Substitutions in a minibinder against Trichinella PSF2

The target is the probable DNA replication complex GINS protein PSF2 from Trichinella, possibly one domain of it.

Target sequence: MEIEEAEFLAEKQIIEMLPNFKAPVLNLMTVTVGPFNPGVVTKAPLWLALLLCEQNRCRILPPSWLNVESLTEIRSAERAAPIFTKLPNPCFFEISTIILQKFSIEVPNADAVKALFHDILDIRMAKLDSSISAFFGSGSAHAVVNNLTSFEIIRIRSFLSDSLSRLNTLEMSANVNPFTVASASTSTSSTN

Starting binder: SFRRIAERFLRSLVGEGLISEEEARMAFFDFMSLFEFLLQMNPEEESERTMREVEARMRRHLQ

A model of the two together, with the target as the first chain:
């Protein structure tokens, strides 16, 4: 996953930052941020925190779940579960990629956290690949789509778009039953 | 001025059907609020650099 793509996908997610300045509340139509005080943890959308970091006006802090203890528990739960577990953020992979690539100095034991993150990613990708294979191997397969993150939904949408295009001439008579996915999860009409 | 540039940019997006009139009005409010916030925080910074950063953020957000 490219860093710029991760920043775009996770841009509205709330993260914590440490400002080095004092300012009153910033009132936007969709979000209110601040007030800002030097050294006081402030919650902000990722896009704003990144903008302020680029101006050297804040430090971005890792999420409370991006540490060895939390990721060890997440990895264990994901390994044990036959289906997708609920991850602590819908942009879990995007936020982790950004923090570990650009702000690793803010992450205690960053190398250990990176290893745990990659383990979790590998387990999730293997489950995702298995679910996709089961769907195409049987038209009646009930793929579990609960607890998918933004990154995983985008990956499924790409596979479905390619598969539907390749099946176009044959699929008109086939009994392929696509995932029963809420309309908020994917937009199959936008992929054509 | 910056206000005029923001209005022209958002009006072109509405004219192209990329955003609605309401979305443009909301974006204009946030655009102006963010610009004033950044200028107050970095008074020595050139307004052109600040404007380009806000425009880039808005362009990415609205697409």
């Amino acid at each position: 996953m490219e860093i710029e793509e991760a920043e775009f996908l996770a841009e509205k997610q709330i993260i914590e930052m440490l400002p080095n300045f004092k300012a009153p509340v910033l009132n936007l139509m969709t979000v209110t941020v601040g007030p800002f005080n030097p050294g006081v943890v402030t919650k902000a959308p990722l896009w704003l925190a990144l903008l302020l970091c680029e101006q050297n006006r804040c430090r971005i802090l890792p999420p409370s779940w991006l540490n060895v203890e939390s990721l060890t528990e997440i990895r264990s739960a994901e390994r044990a579960a036959p289906i997708f577990t609920k991850l602590p953020n819908p942009c879990f992979f995007e936020i982790s990629t950004i923090i570990l690539q650009k702000f690793s100095i803010e992450v205690p034991n960053a190398d250990a956290v990176k290893a745990l993150f990659h383990d979790i990613l590998d387990i999730r990708m293997a489950k995702l690949d298995s679910s996709i294979s089961a769907f195409f191997g049987s038209g009646s397969a009930h793929a579990v789509v609960n607890n998918l993150t933004s990154f995983e939904i985008i990956r499924i949408r790409s596979f479905l778009s390619d598969s539907l295009s390749r099946l176009n001439t044959l699929e008109m008579s086939a009994n392929v039953n696509p995932f029963t996915v809420a309309s908020a999860s994917t937009s199959t009409s936008s992929t054509n | 001025s910056f206000r005029r540039i923001a209005e022209r940019f958002l009006r072109s997006l509405v004219g192209e059907g990329l955003i609605s009139e309401e979305e443009a009005r909301m974006a204009f409010f946030d655009f102006m609020s963010l610009f004033e916030f950044l200028l107050q925080m970095n008074p020595e910074e050139e307004s052109e650099r600040t404007m380009r950063e806000v425009e880039a953020r808005m362009r990415r957000h609205l697409q």

All structures and binding outcomes here are computed predictions, and none has been measured.

The first variant changes the binder's arginine 49 to valine, and binding is expected to stay about level with the starting design. Arg49, on the third helix, only grazes the target's Gln55, and valine makes no lasting contact, so there seems little to lose. The starting design remains the current lead.

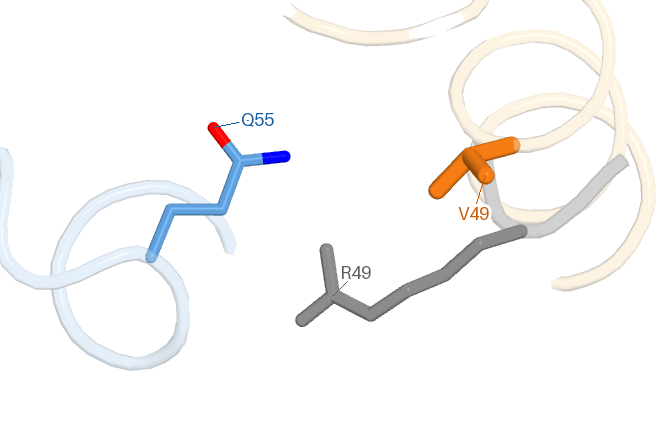
Arginine 49 to valine near the target's Gln55, with the old side chain gray, the new one orange and target residues blue. Dashes in these pictures mark polar contacts in a single prediction; the text follows the consensus of the predictions, so the two can differ.

With phenylalanine 37 changed to glycine, the binder is predicted to hold the target more loosely. From the second helix, Phe37 rests against the target's Phe21, Ala23, Leu26 and Phe36. Glycine has no side chain to cover this hydrophobic patch and also favors helices less. The variant cannot be placed reliably on the target, and Phe37 stays.

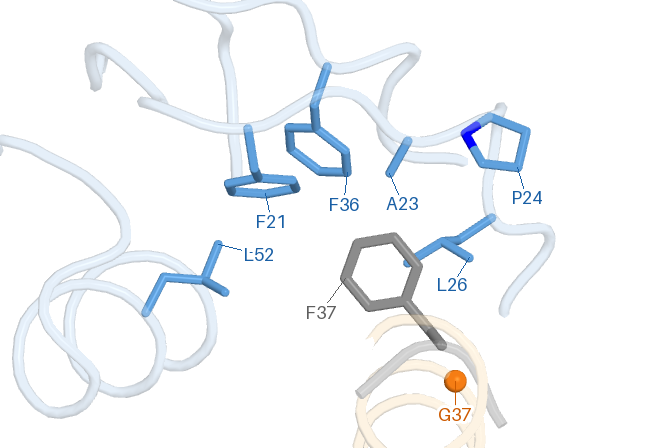
Phenylalanine 37 to glycine, with the target's Phe21, Ala23, Leu26 and Phe36.

Changing aspartate 30 to methionine is expected to weaken binding. Asp30, also on the second helix, lies against the target's Leu28 and Met29 and hydrogen bonds to the Met29 backbone. Methionine is a poor substitute for that polar partner, which may be why the variant has no dependable bound position. Asp30 is kept.

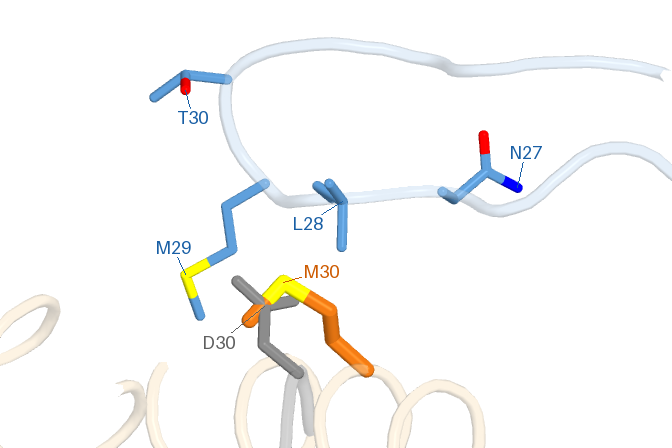
Aspartate 30 to methionine beside the target's Leu28, Met29 and Thr30.

For histidine 61 to arginine, the prediction is enhanced binding. His61, near the end of the third helix, just brushes the target's Glu11 and Lys12. Arginine brings its positive charge close to that of Lys12, which would normally be unfavorable, so the contacts do not explain the gain. This variant becomes the current lead.

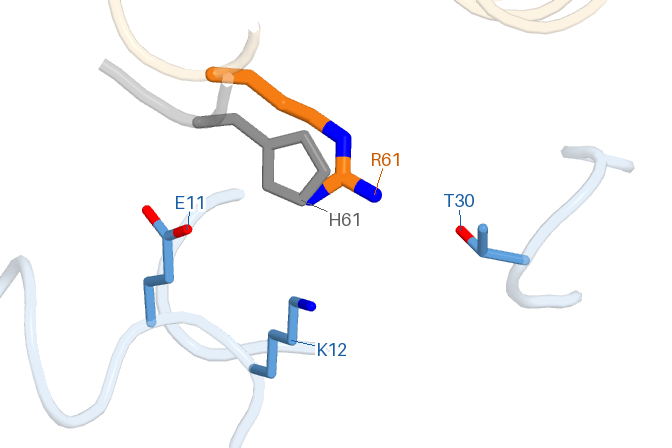
Histidine 61 to arginine, with the target's Glu11 and Lys12.

The computed verdict on leucine 34 to histidine is greatly reduced binding. Leu34, on the second helix, presses against the target's Trp47, whereas the histidine variant yields no trustworthy arrangement with the target. A polar ring probably fits badly where a branched, greasy side chain meets tryptophan. The current lead keeps Leu34.

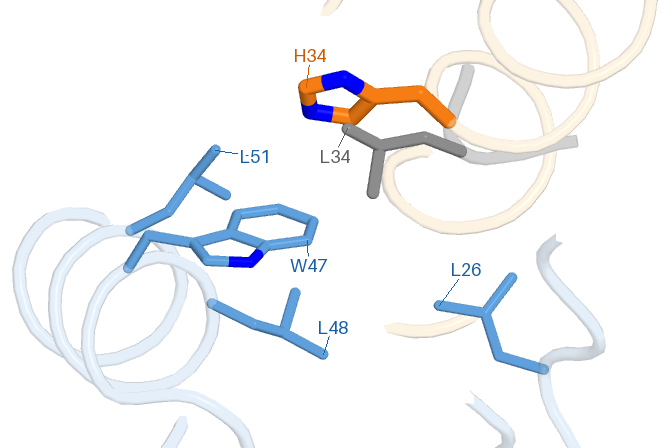
Leucine 34 to histidine, overlaid on the earlier design's pose, with the target's Leu26, Trp47, Leu48 and Leu51.

Once methionine 41 is changed to isoleucine, binding is expected to rise greatly. Met41, at the end of the second helix, touches the target's Phe21, Leu52 and Arg57, and its backbone hydrogen bonds to that arginine. Isoleucine retains only the Phe21 packing and the backbone bond. Elsewhere, the binder's Asp30 gains a hydrogen bond to the target's Thr30, and its Leu34 reaches the target's Leu51. Perhaps the more compact side chain lets the whole helix settle better. Ile41 joins the current lead.

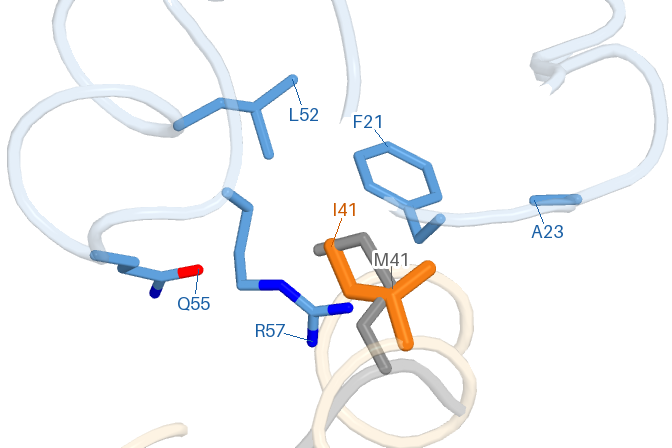
Methionine 41 to isoleucine among the target's Phe21, Leu52 and Arg57.

With phenylalanine 37 changed to valine, the modelled binder holds on far more loosely. In the current lead, the ring contacts the target's Phe21, Leu26 and Phe36, while the valine variant has no reliable docking position. Taken with glycine, this suggests that the patch needs a large side chain and that being hydrophobic is not enough. Phe37 stays.

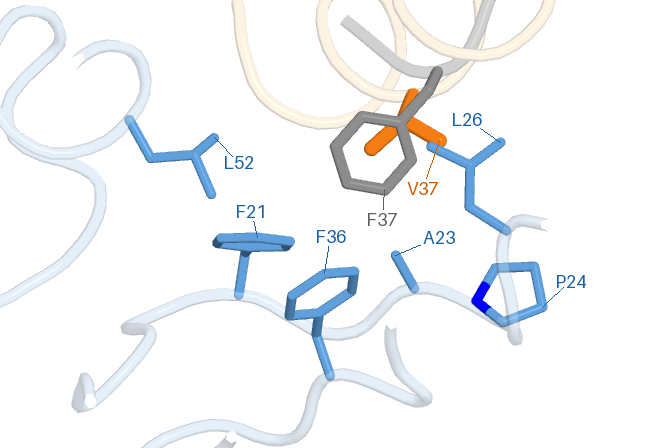
Phenylalanine 37 to valine, with the target's Phe21, Leu26 and Phe36.

Changing asparagine 42 to aspartate is predicted to weaken binding sharply. Asn42, in the loop between the second and third helices, hydrogen bonds to the target's Gln55 and Arg57. Aspartate holds neither, despite the arginine's opposite charge. The binder also loses Asp30's bond to the target's Thr30 and a salt bridge that Arg61 has by now formed with the target's Glu11. This site may prefer an uncharged side chain, and the substitution is dropped.

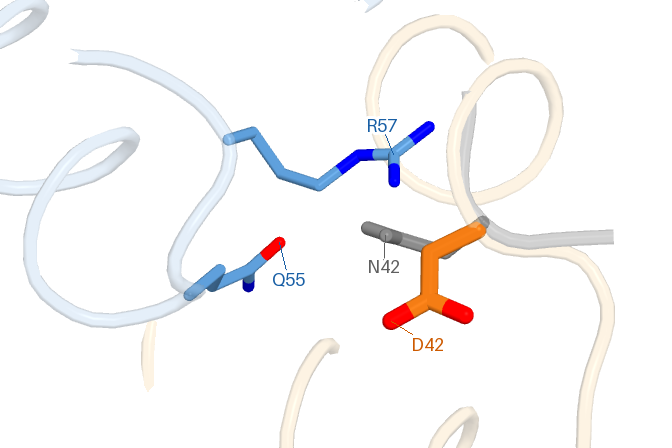
Asparagine 42 to aspartate beside the target's Gln55 and Arg57.

For glutamate 53 to arginine, the predicted call is enhanced binding. Glu53, on the third helix, hydrogen bonds to the target's Gln55. Arginine instead lies along the target's Leu51 and Gln55 and forms a salt bridge with its Glu54. Matching that negative charge plausibly outweighs the lost bonds, which include one from the binder's Asn42 to the target's Arg57. Arg53 is carried forward.

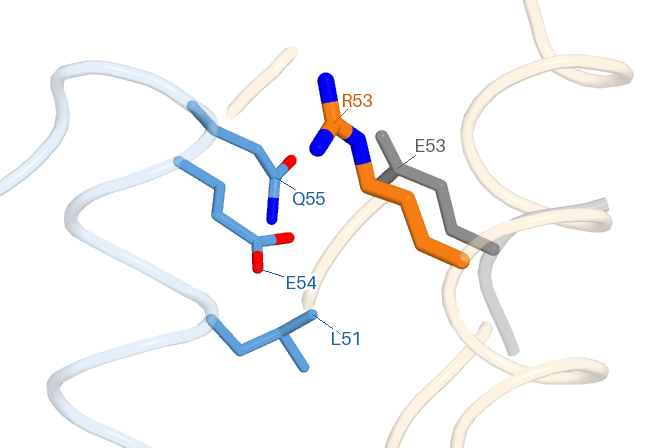
Glutamate 53 to arginine, with the target's Leu51, Glu54 and Gln55.

The verdict on phenylalanine 29 to histidine is essentially unchanged predicted binding. Either ring reaches from the second helix to the target's Met29, so this contact appears to tolerate some polarity. The current lead keeps Phe29.

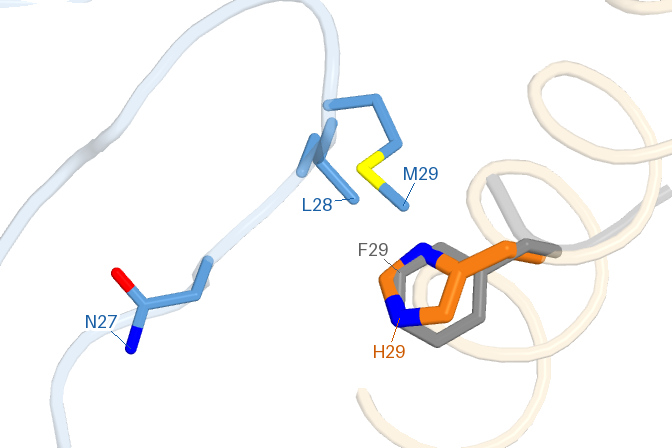
Phenylalanine 29 to histidine near the target's Leu28 and Met29.

Once asparagine 42 becomes tyrosine, binding is expected to increase. Both residues sit against the target's Gln55 and Arg57, but tyrosine gives up the hydrogen bond to Gln55. Its broad, neutral ring may offer those long side chains a better surface.

The rest of the interface shifts too. The binder's Phe37, Gln40 and Thr50 pick up the target's Ala23, Pro24 and Leu51, respectively, while its Asp30, Arg53 and Arg57 let go of the target's Thr30, Gln55 and Trp47. Tyr42 enters the current lead.

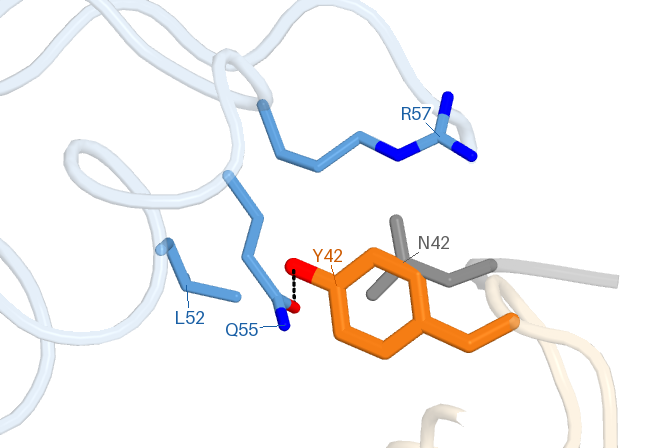
Asparagine 42 to tyrosine, with the target's Leu52, Gln55 and Arg57.

With isoleucine 41 changed to phenylalanine, the binder is predicted to bind much more loosely. The ring still meets the target's Phe21 and now leans on the target's Arg57, but the backbone hydrogen bond to that residue disappears. The binder's own Arg57 also loses touch with the target's Phe8. Since isoleucine outperforms methionine as well, the space seems to suit a compact side chain. Ile41 stays.

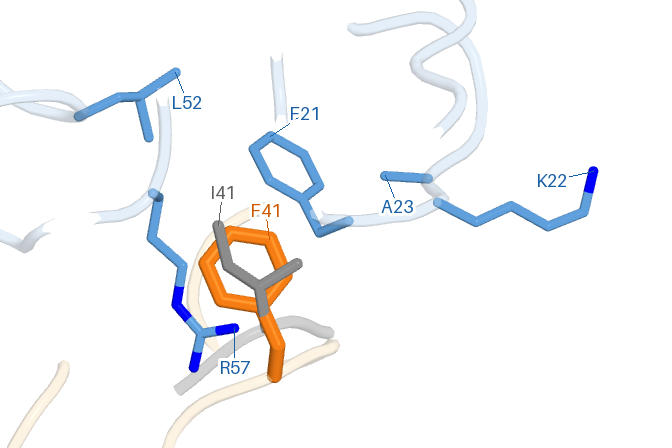
Isoleucine 41 to phenylalanine among the target's Phe21, Leu52 and Arg57.

Changing tyrosine 42 to phenylalanine is expected to leave binding about the same. Both rings rest on the target's Gln55 and Arg57, which suggests that the aromatic surface matters and the hydroxyl adds little. The current lead retains Tyr42.

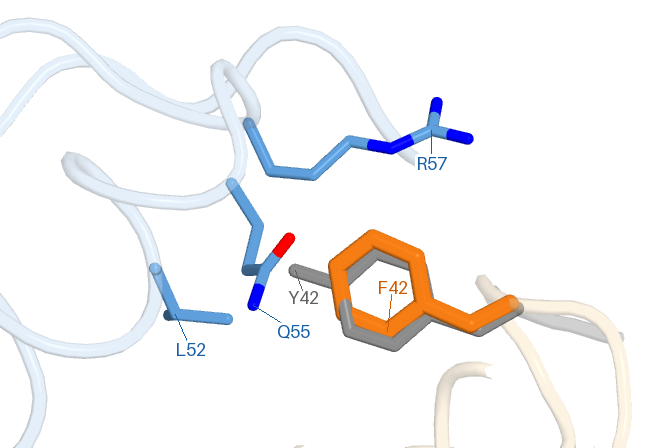
Tyrosine 42 to phenylalanine beside the target's Gln55 and Arg57.

For leucine 34 to methionine, the prediction is reduced binding. Leucine contacts the target's Trp47, and methionine extends to its Leu26 and Leu48 as well, though the binder's Arg61 stops packing against the target's Glu11. The wider reach does not pay off. Given the histidine result, the site may need leucine's shape as well as its hydrophobicity, and Leu34 is kept.

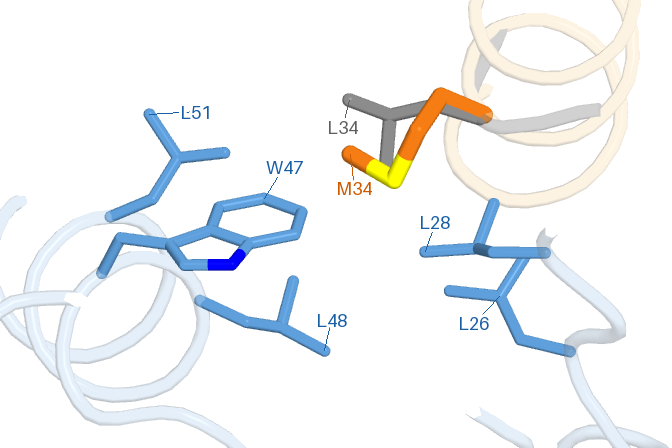
Leucine 34 to methionine, with the target's Leu26, Trp47 and Leu48.

The computed verdict on arginine 61 to methionine is greatly reduced binding. Although still near the target's Lys12, Arg61 now lies against its Phe8 and Glu11 and forms a salt bridge with the latter. Methionine makes no persistent contact. The binder's Thr50 and Val54 leave the target's Leu51, and its Arg57 leaves Phe8. Contacts regained by the binder's Asp30, Leu38 and Arg53 do not appear to compensate. A long, positive side chain probably anchors this end of the helix, which would also fit arginine's advantage over histidine. Arg61 stays.

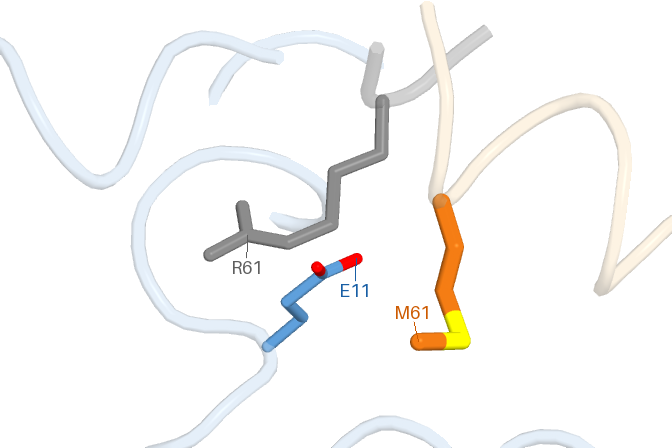
Arginine 61 to methionine near the target's Glu11, with the old binder overlaid on the new pose.

The best design overall carries four substitutions: methionine 41 to isoleucine, asparagine 42 to tyrosine, glutamate 53 to arginine and histidine 61 to arginine. It is predicted to bind far better than the starting design, with a confidently modelled interface.

Final binder: SFRRIAERFLRSLVGEGLISEEEARMAFFDFMSLFEFLLQIYPEEESERTMRRVEARMRRRLQ

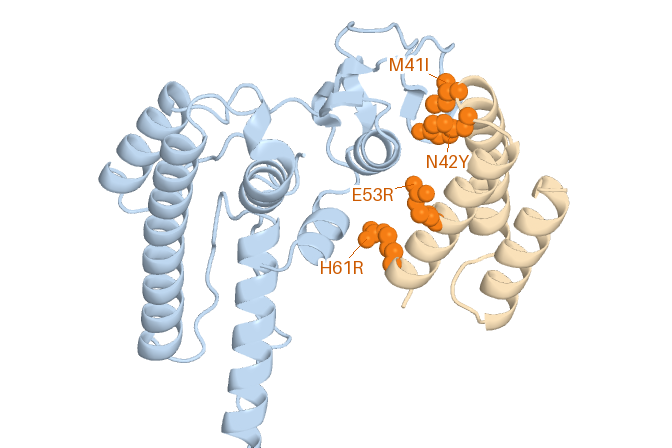
The final complex, with the target pale blue, the binder pale orange and the side chains that differ from the start as orange spheres.

The predictions favor a second helix with closely fitted hydrophobic side chains: a large ring at binder position 37 for the target's Phe21, Leu26 and Phe36, leucine at 34 against its Trp47, and compact isoleucine at 41 beside its Phe21. Aspartate at 30 supplies a hydrogen bond to the target's Met29 backbone, and either tyrosine or phenylalanine at 42 covers the target's Gln55 and Arg57. On the third helix, they favor arginines at 53 and 61, paired with the target's Glu54 and Glu11.

Binder positions 29 and 49 each tolerate the one substitution tried. The changes to avoid, by these predictions, are shrinking the side chain at 37, putting histidine or methionine at 34, a bulky ring at 41 or aspartate at 42, and replacing the charged residue at 30 or 61 with methionine.